# Minibinder mutations against bacterial endoribonuclease YbeY

Target, YbeY: MAISIQNRKNKPRIATAKAKKIAQTICAALDSTDSDLSVVLADDATIHTLNLKWRGKDKETDVLSFSQREGDAFPAPSQAPMLGDVVISMDTAQRQAQKIGHSLEDEVARLLVHGVLHLLGHDHVQGGAQSRKMKAEEARILEILKRSAV

Starting binder and first reference: NEEEEEEEEEMSDAGRVINILAFNAILQALRRLGVPADELAATTRRVLATFTRRERSEIARAALVGN

Backbone model:
């Protein structure tokens, strides 16, 4: 398993090693240790540009996920080569952390869990059973992160 | 100084992120086509260089999923 962290130069930021450890724990909790993951810690301006360009929304968002999963035309081995990329706005993460009352590292962990679940095909947009399943998985993994002292 | 790193220092953060996303998408496609692991990065850089900035953006966009 290879986890790539592309960290921004300016604050707000977290240590690259911390982000990597969070991502490793998430992938282990999802039995995805045979897959690679790319994490990009960016700013609001970067995510706003991507969100406008590709989703038609003229605003920042907290996290975007870019799946590298194969379609049905390819064999699906037990170990996928790469889950994909997760792009997080650190500016939005800091504001949300302050509002919730937890650390920036805790908020990055929360957003990264959310982004990785999307890479694995979870979805909450339509509500219902999909939304409840995704929320349950988020809660489970966040508890694992807490008990693992990450 | 490598050309990719020098350009990343001068490019907008969005442009740099698009290049990362496109690189990873191309690398996975080449892996699936059987390019050996020790050649993946170099081959990916070569293929990435054949695309315009707009084409790299389109490659990255194709992988976008909901949030």
């Amino acid at each position: 398993m290879a986890i790539s962290i592309q960290n921004r130069k300016n604050k707000p930021r977290i240590a690259t090693a911390k982000a990597k450890k969070i991502a490793q724990t998430i992938c282990a909790a999802l039995d995805s240790t045979d897959s690679d993951l790319s994490v990009v810690l960016a700013d609001d301006a970067t995510i706003h540009t991507l969100n406008l360009k590709w989703r038609g929304k003229d605003k920042e968002t907290d996290v975007l996920s870019f799946s590298q999963r194969e379609g049905d035309a390819f064999p699906a081995p037990s170990q996928a080569p790469m889950l994909g990329d997760v792009v997080i706005s650190m500016d939005t993460a800091q504001r949300q952390a302050q509002k919730i009352g937890h650390s920036l590292e805790d908020e990055v962990a929360r957003l990264l869990v959310h982004g990785v679940l999307h890479l694995l095909g979870h979805d909450h947009v339509q509500g219902g059973a999909q939304s409840r399943k995704m929320k349950a998985e988020e809660a489970r993994i966040l508890e694992i992160l807490k008990r693992s002292a990450v | 100084n490598e050309e990719e790193e020098e350009e990343e220092e001068e490019m907008s953060d969005a442009g740099r992120v698009i290049n990362i996303l496109a690189f990873n998408a191309i690398l996975q496609a080449l892996r699936r086509l059987g390019v050996p692991a020790d050649e993946l990065a170099a081959t990916t850089r070569r293929v990435l260089a054949t695309f315009t900035r707009r084409e790299r953006s389109e490659i990255a966009r194709a992988a976008l999923v909901g949030n």

Every structure below, and every verdict on binding drawn from it, is computed rather than measured.

## Design 1: R61Y, A63Y

In the binder's third helix, R61 rests on target W54 and hydrogen-bonds to its backbone, while A63 lies against target F66 and pairs backbones with S67.

Replacing both with tyrosine brings a large predicted loss. No reliable binding pose emerges, so the cause is uncertain, although tyrosine may be unable to reproduce arginine's reach to the target backbone.

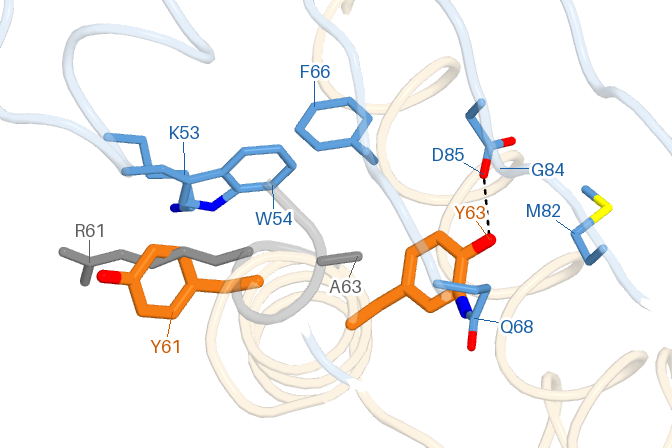
R61Y and A63Y near target W54, F66 and Q68, with old side chains gray, new ones orange and target residues blue. In every panel, a dashed line is a polar contact in that particular model; only those that persist from model to model count as bonds in the text.

## Design 2: D13H, L21W, N67W

In the first helix, D13 sits near the like-charged target D43, and L21 contacts target W54, F66 and D85. The binder's terminal N67 hydrogen-bonds to target T61 and the V63 backbone.

The predicted loss is large, and the binder cannot be placed with confidence. Tryptophan may overfill the space around L21, but the mutations cannot be judged separately.

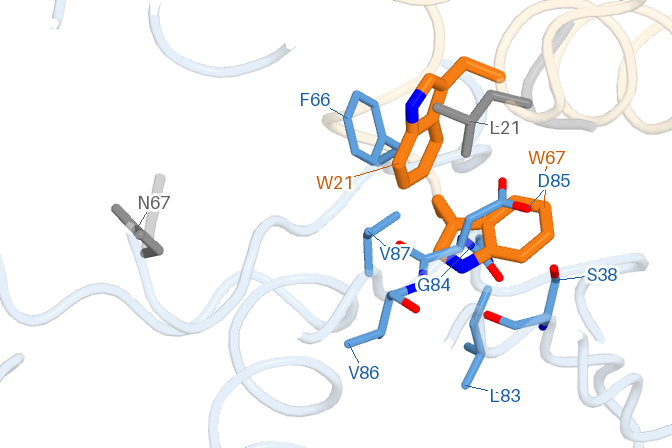
L21W and N67W, laid onto the reference pose, near target F66, D85 and V87.

## Design 3: R32N, V65H

Binder R32 forms a salt bridge with target E70 and hydrogen-bonds to the Q68 backbone. V65, in the binder's tail, pairs backbones with target S65 and touches S67 and H118.

This pair also gives a large predicted loss, without a dependable pose. Asparagine cannot form the salt bridge, and histidine may fit the valine site poorly; either could contribute.

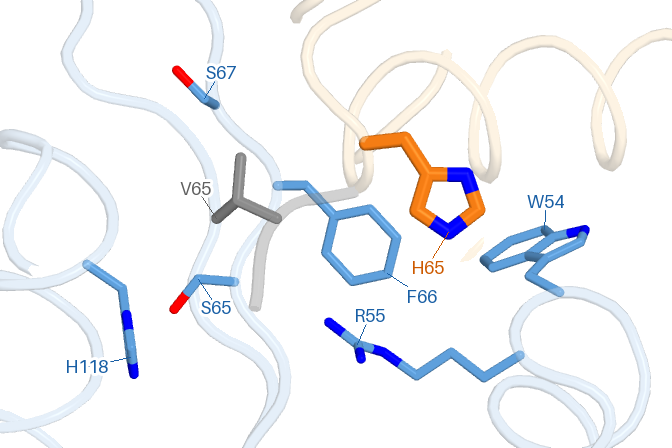
V65H, laid onto the reference pose, near target S65, S67 and H118.

## Design 4: L21F, Q28E, A63I

Binder L21 and A63 both touch target F66. Q28, further along the first helix than L21, lies against target Q68 and P81.

A large predicted loss follows, and the bound arrangement is uncertain. A rigid ring at 21 or a β-branched residue at 63 could disturb the fit around target F66.

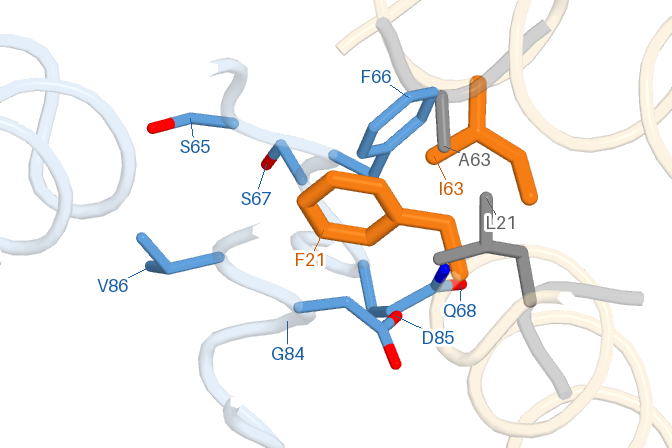
L21F and A63I, laid onto the reference pose, near target F66, S67 and D85.

## Design 5: A63Q, L64N, G66N

Binder A63 pairs backbones with target S67. In the tail, L64 nestles against the target's R55, L64 and F66, and G66 grazes target R55 and H118.

Predicted binding is essentially unchanged, so the reference stays. Binder N64 takes over the pairing with target S67, and N66 replaces V65 as the partner of target S65, while Q63 makes only glancing contacts. The tail appears to slip by one residue, preserving backbone bonding with different side chains.

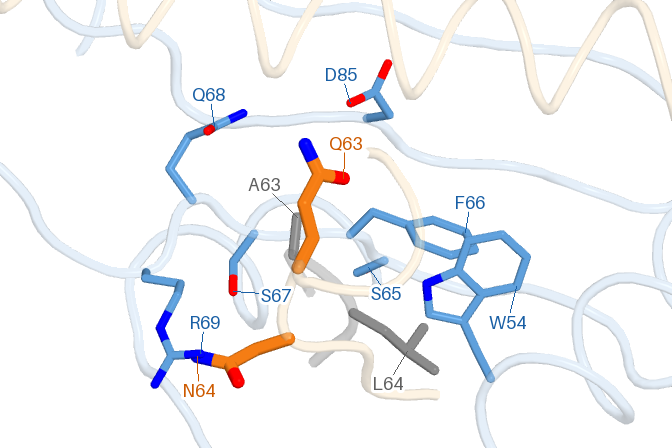
A63Q and L64N near target F66, S67 and Q68.

## Design 6: I20W, Q28K

Both positions lie in the first helix, where I20 touches target Q6 and Q28 touches target Q68 and P81.

The outcome is a predicted loss. W20 keeps target Q6 and adds a hydrogen bond to S38, while K28 contacts target Q68 and M82. However, binder R31 leaves target P81, and R32 loses its salt bridge to target E70. A positive charge beside these arginines may unsettle this end of the helix.

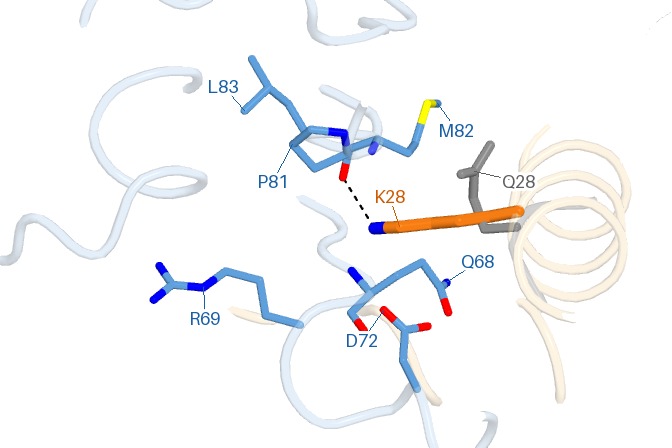
Q28K near target Q68, P81 and M82.

## Design 7: A25M, R32E, R61H

Binder A25 only brushes target Q68, whereas R32 pairs with target E70 and R61 holds target W54.

The prediction shows a large loss and no trustworthy pose. Glutamate at 32 would face a like charge, and histidine at 61 is shorter than arginine, so there are several plausible causes.

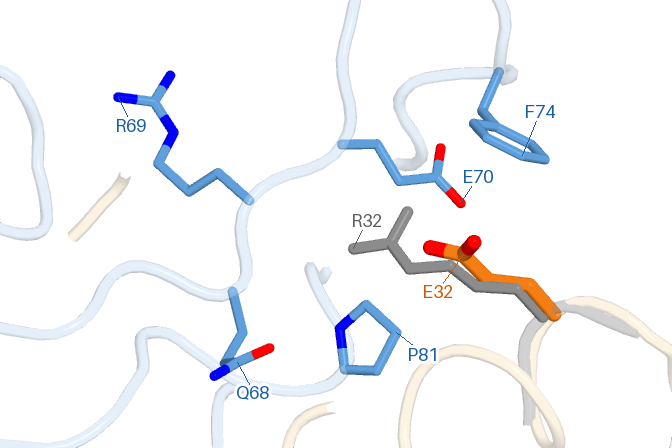
R32E, laid onto the reference pose, near target Q68, R69 and E70.

## Design 8: M11K, D13E, G66N

Binder M11 has no persistent target contact, D13 lies near target D43, and G66 lightly touches target R55 and H118.

Together these mutations yield a predicted gain and become the reference. K11 makes no lasting contact, E13 skims target L41, A42, D43 and T46, and N66 touches what glycine did. The longer glutamate may hold its charge further from target D43, but the contacts offer no firm explanation.

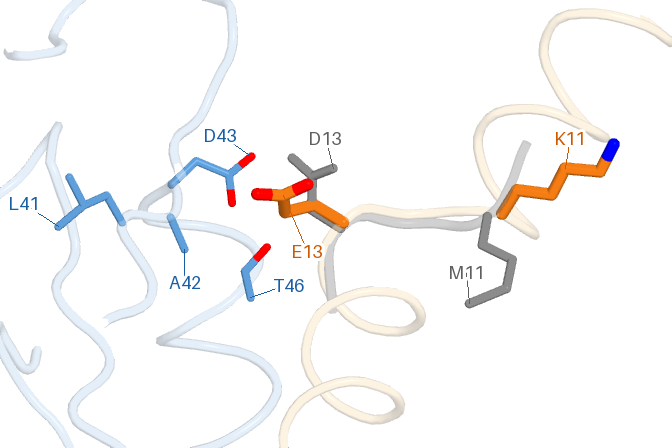
M11K and D13E near target L41, A42, D43 and T46.

## Design 9: Q28E, A63H

In the current reference, binder Q28 contacts target Q68 and M82. A63 still lies on target F66 and pairs with S67.

A predicted gain results, and both mutations are carried forward. H63 retains alanine's contacts, adds hydrogen bonds to target Q68 and the S67 backbone, and packs against Q68. E28 hydrogen-bonds to the backbone of target M82.

Histidine plausibly suits this partly polar site because its compact ring can both pack and hydrogen-bond, though its contribution is not isolated. The presence of Q28E here suggests that the loss in design 4 owes more to L21F or A63I.

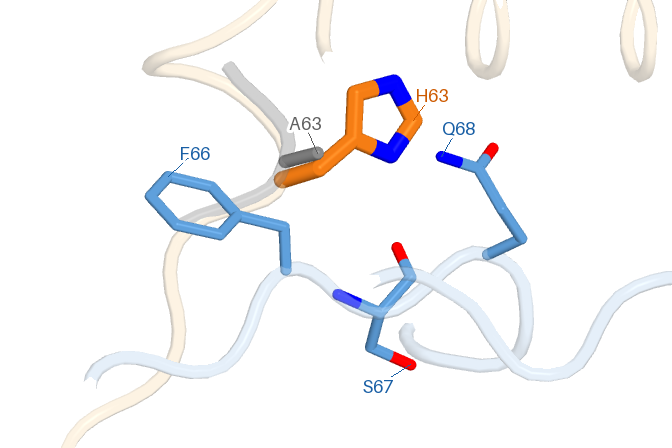
A63H near target F66, S67 and Q68.

## Design 10: L21Y, N67Q

Binder L21 sits against target F66 and D85, and N67 hydrogen-bonds to the backbone of target V63.

The combination produces a large predicted loss, with no reliable placement of the binder. Every aromatic residue tried at 21 accompanies such a loss, suggesting limited room, although N67Q may contribute.

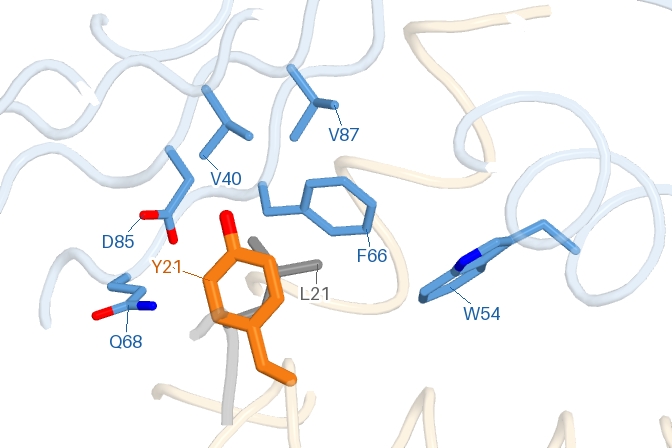
L21Y near target W54, F66, D85 and V87.

## Design 11: V17K, L21M, N67S

Binder V17 rests on target V40 and T46, one helical turn from L21, which meets target F66 and D85. Binder N67 bonds to the target's V63 backbone.

Again the predicted loss is large and the pose uncertain. Lysine would bring a charge into a largely nonpolar contact. Flexible methionine might also fill the leucine site less well, but neither effect is tested alone.

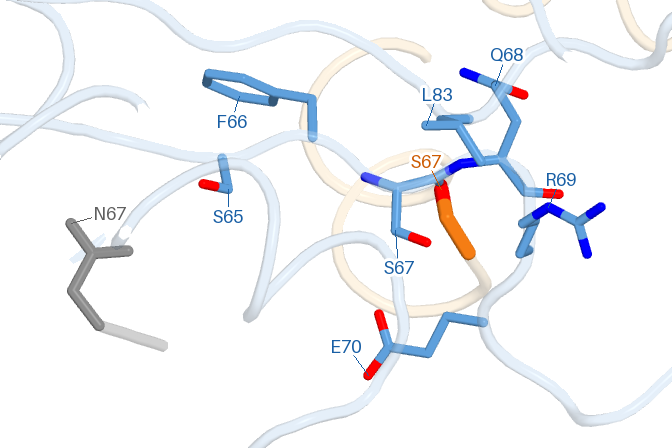
N67S, laid onto the reference pose, near target S65, F66 and S67.

## Design 12: A41E, N66G

A41, in the binder's second helix, has no lasting contact with the target. The backbone of binder N66 hydrogen-bonds to target H118.

This design registers a predicted gain and replaces the reference. E41 stays off the interface, the restored G66 makes a backbone hydrogen bond to target R55, and binder L64 loses contact with target W54. Glycine may let the tail settle more easily, but designs gain with either residue at 66, so its role is unclear.

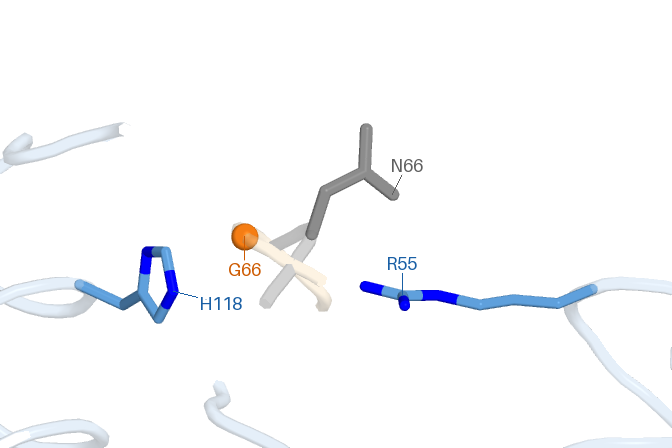
N66G near target R55 and H118.

## Design 13: E28P, S57A, A60T

Binder E28 contacts target Q68 and A80. In the third helix, S57 hydrogen-bonds to target W54, and A60 lies against the same tryptophan.

These changes lead to a large predicted loss. A57 cannot make serine's hydrogen bond, T60 moves to target F66, and P28 touches target M82. Binder R31 also leaves target P81. A weaker hold on W54 and proline's tendency to distort helices are both likely contributors.

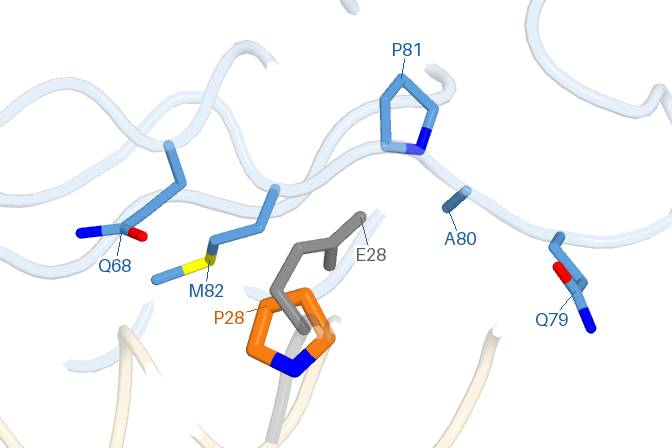
E28P near target Q68, P81 and M82.

## Design 14: N1S, E10A, R16K

Binder N1 and E10 make no consistent target contacts. R16, in the first helix, presses against the like-charged target R8.

The result is a predicted gain, and all three mutations enter the reference. S1 remains free, A10 grazes target A45, and K16 still meets target R8. Lysine may be easier to accommodate there, but the like charges remain, and the contacts do not clearly explain the gain.

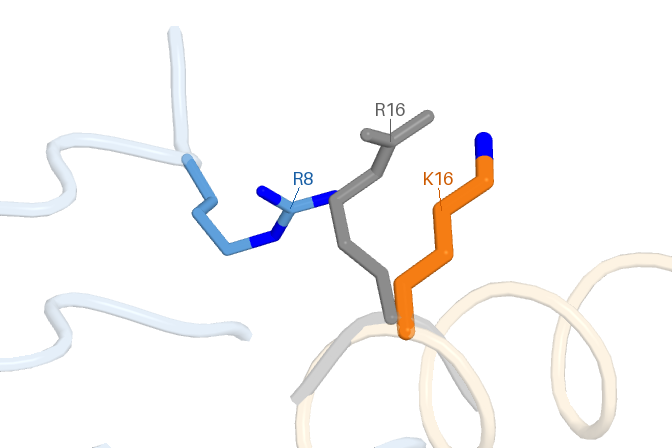
R16K beside target R8.

## Design 15: A10K, E28R

Binder A10 has only slight contact with target A45, while E28 lies against target Q68 and M82.

A large predicted loss accompanies the pair. K10 makes no stable contact, but R28 forms salt bridges with target D36 and D85 and hydrogen-bonds to the G84 backbone. Meanwhile, binder L21 loses target W54, and N24 no longer packs against target M82 and D85. The new polar bonds appear to come at the expense of central packing.

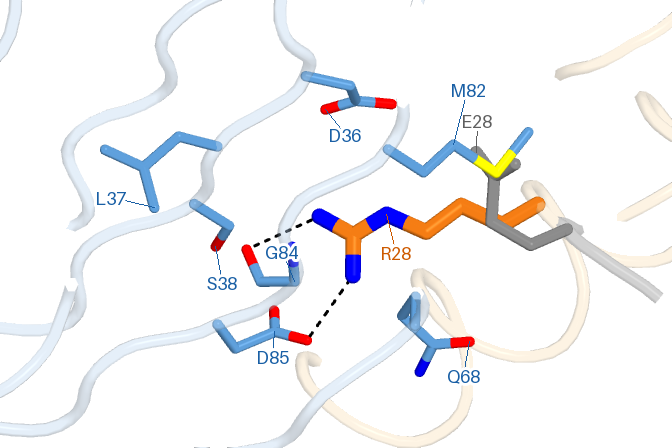
E28R near target D36, M82, G84 and D85.

## Design 16: A60T, R61E, L64A

Binder A60 and R61 both lie on target W54, with R61 also bonding to its backbone. Binder L64 contacts the target's R55, L64 and F66.

For this set, too, the predicted loss is large. T60 packs on target W54 and bonds to it through the backbone, but E61 loses steady contact. A64 touches target W54, R55 and F66, but not the target's L64. Binder L21 also leaves target W54, and H63 leaves target F66, suggesting a looser fit around both aromatic residues.

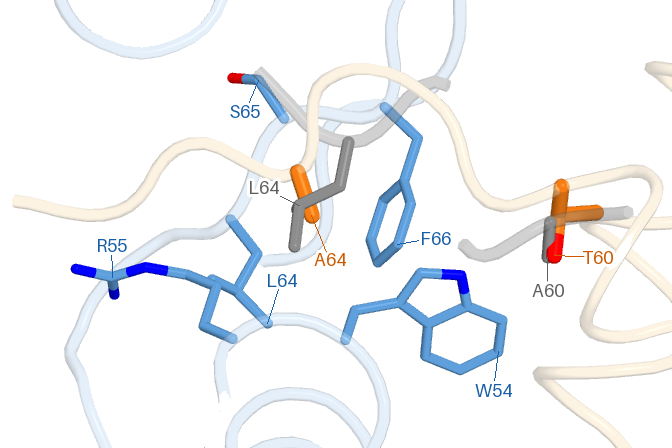
A60T and L64A near target W54, R55, L64 and F66.

## What the predictions favor against YbeY

Design 14 is the best overall, with a confidently modelled interface and a large predicted gain over the start. It carries N1S, E10A, M11K, D13E, R16K, Q28E, A41E and A63H.

Final binder: SEEEEEEEEAKSEAGKVINILAFNAILEALRRLGVPADELEATTRRVLATFTRRERSEIARAHLVGN

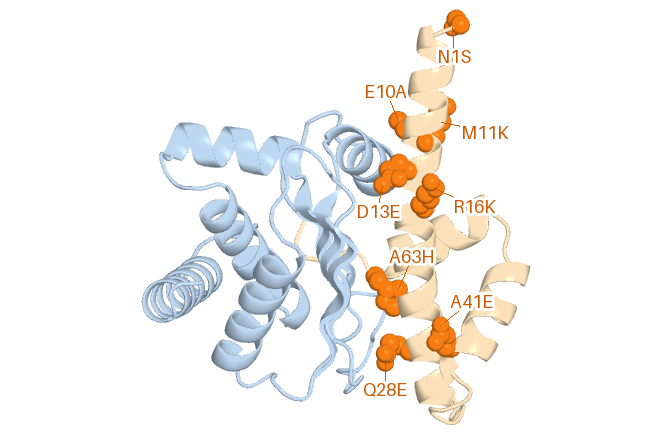
The final complex, with the target pale blue, the binder pale orange and side chains that differ from the start shown as orange spheres.

The predictions favor medium-sized aliphatic residues along the binder's first helix: V17 on target V40 and T46, I18 on target L50 and W54, and L21 on target W54, F66 and D85. Polar residues flank them, with E13 forming a salt bridge to target R8, N24 bonding to target D85, and E28 lying against target Q68 and M82.

In the third helix, the favored arrangement surrounds target W54 with a hydrogen-bonding S57, a small A60 and a long R61. Binder H63 combines packing on target F66 and F74 with hydrogen bonds to S67 and Q68. The tail's nonpolar L64 and V65 complete the interface, with V65 pairing backbones with target S65.

The predictions argue against enlarging L21, putting a charge at 17, using proline or a positive residue at 28, or replacing R32, R61 or N67. Since these mutations always come in combination, each warning is provisional. Extra polar bonds appear to be a poor trade for the packing around target W54 and F66.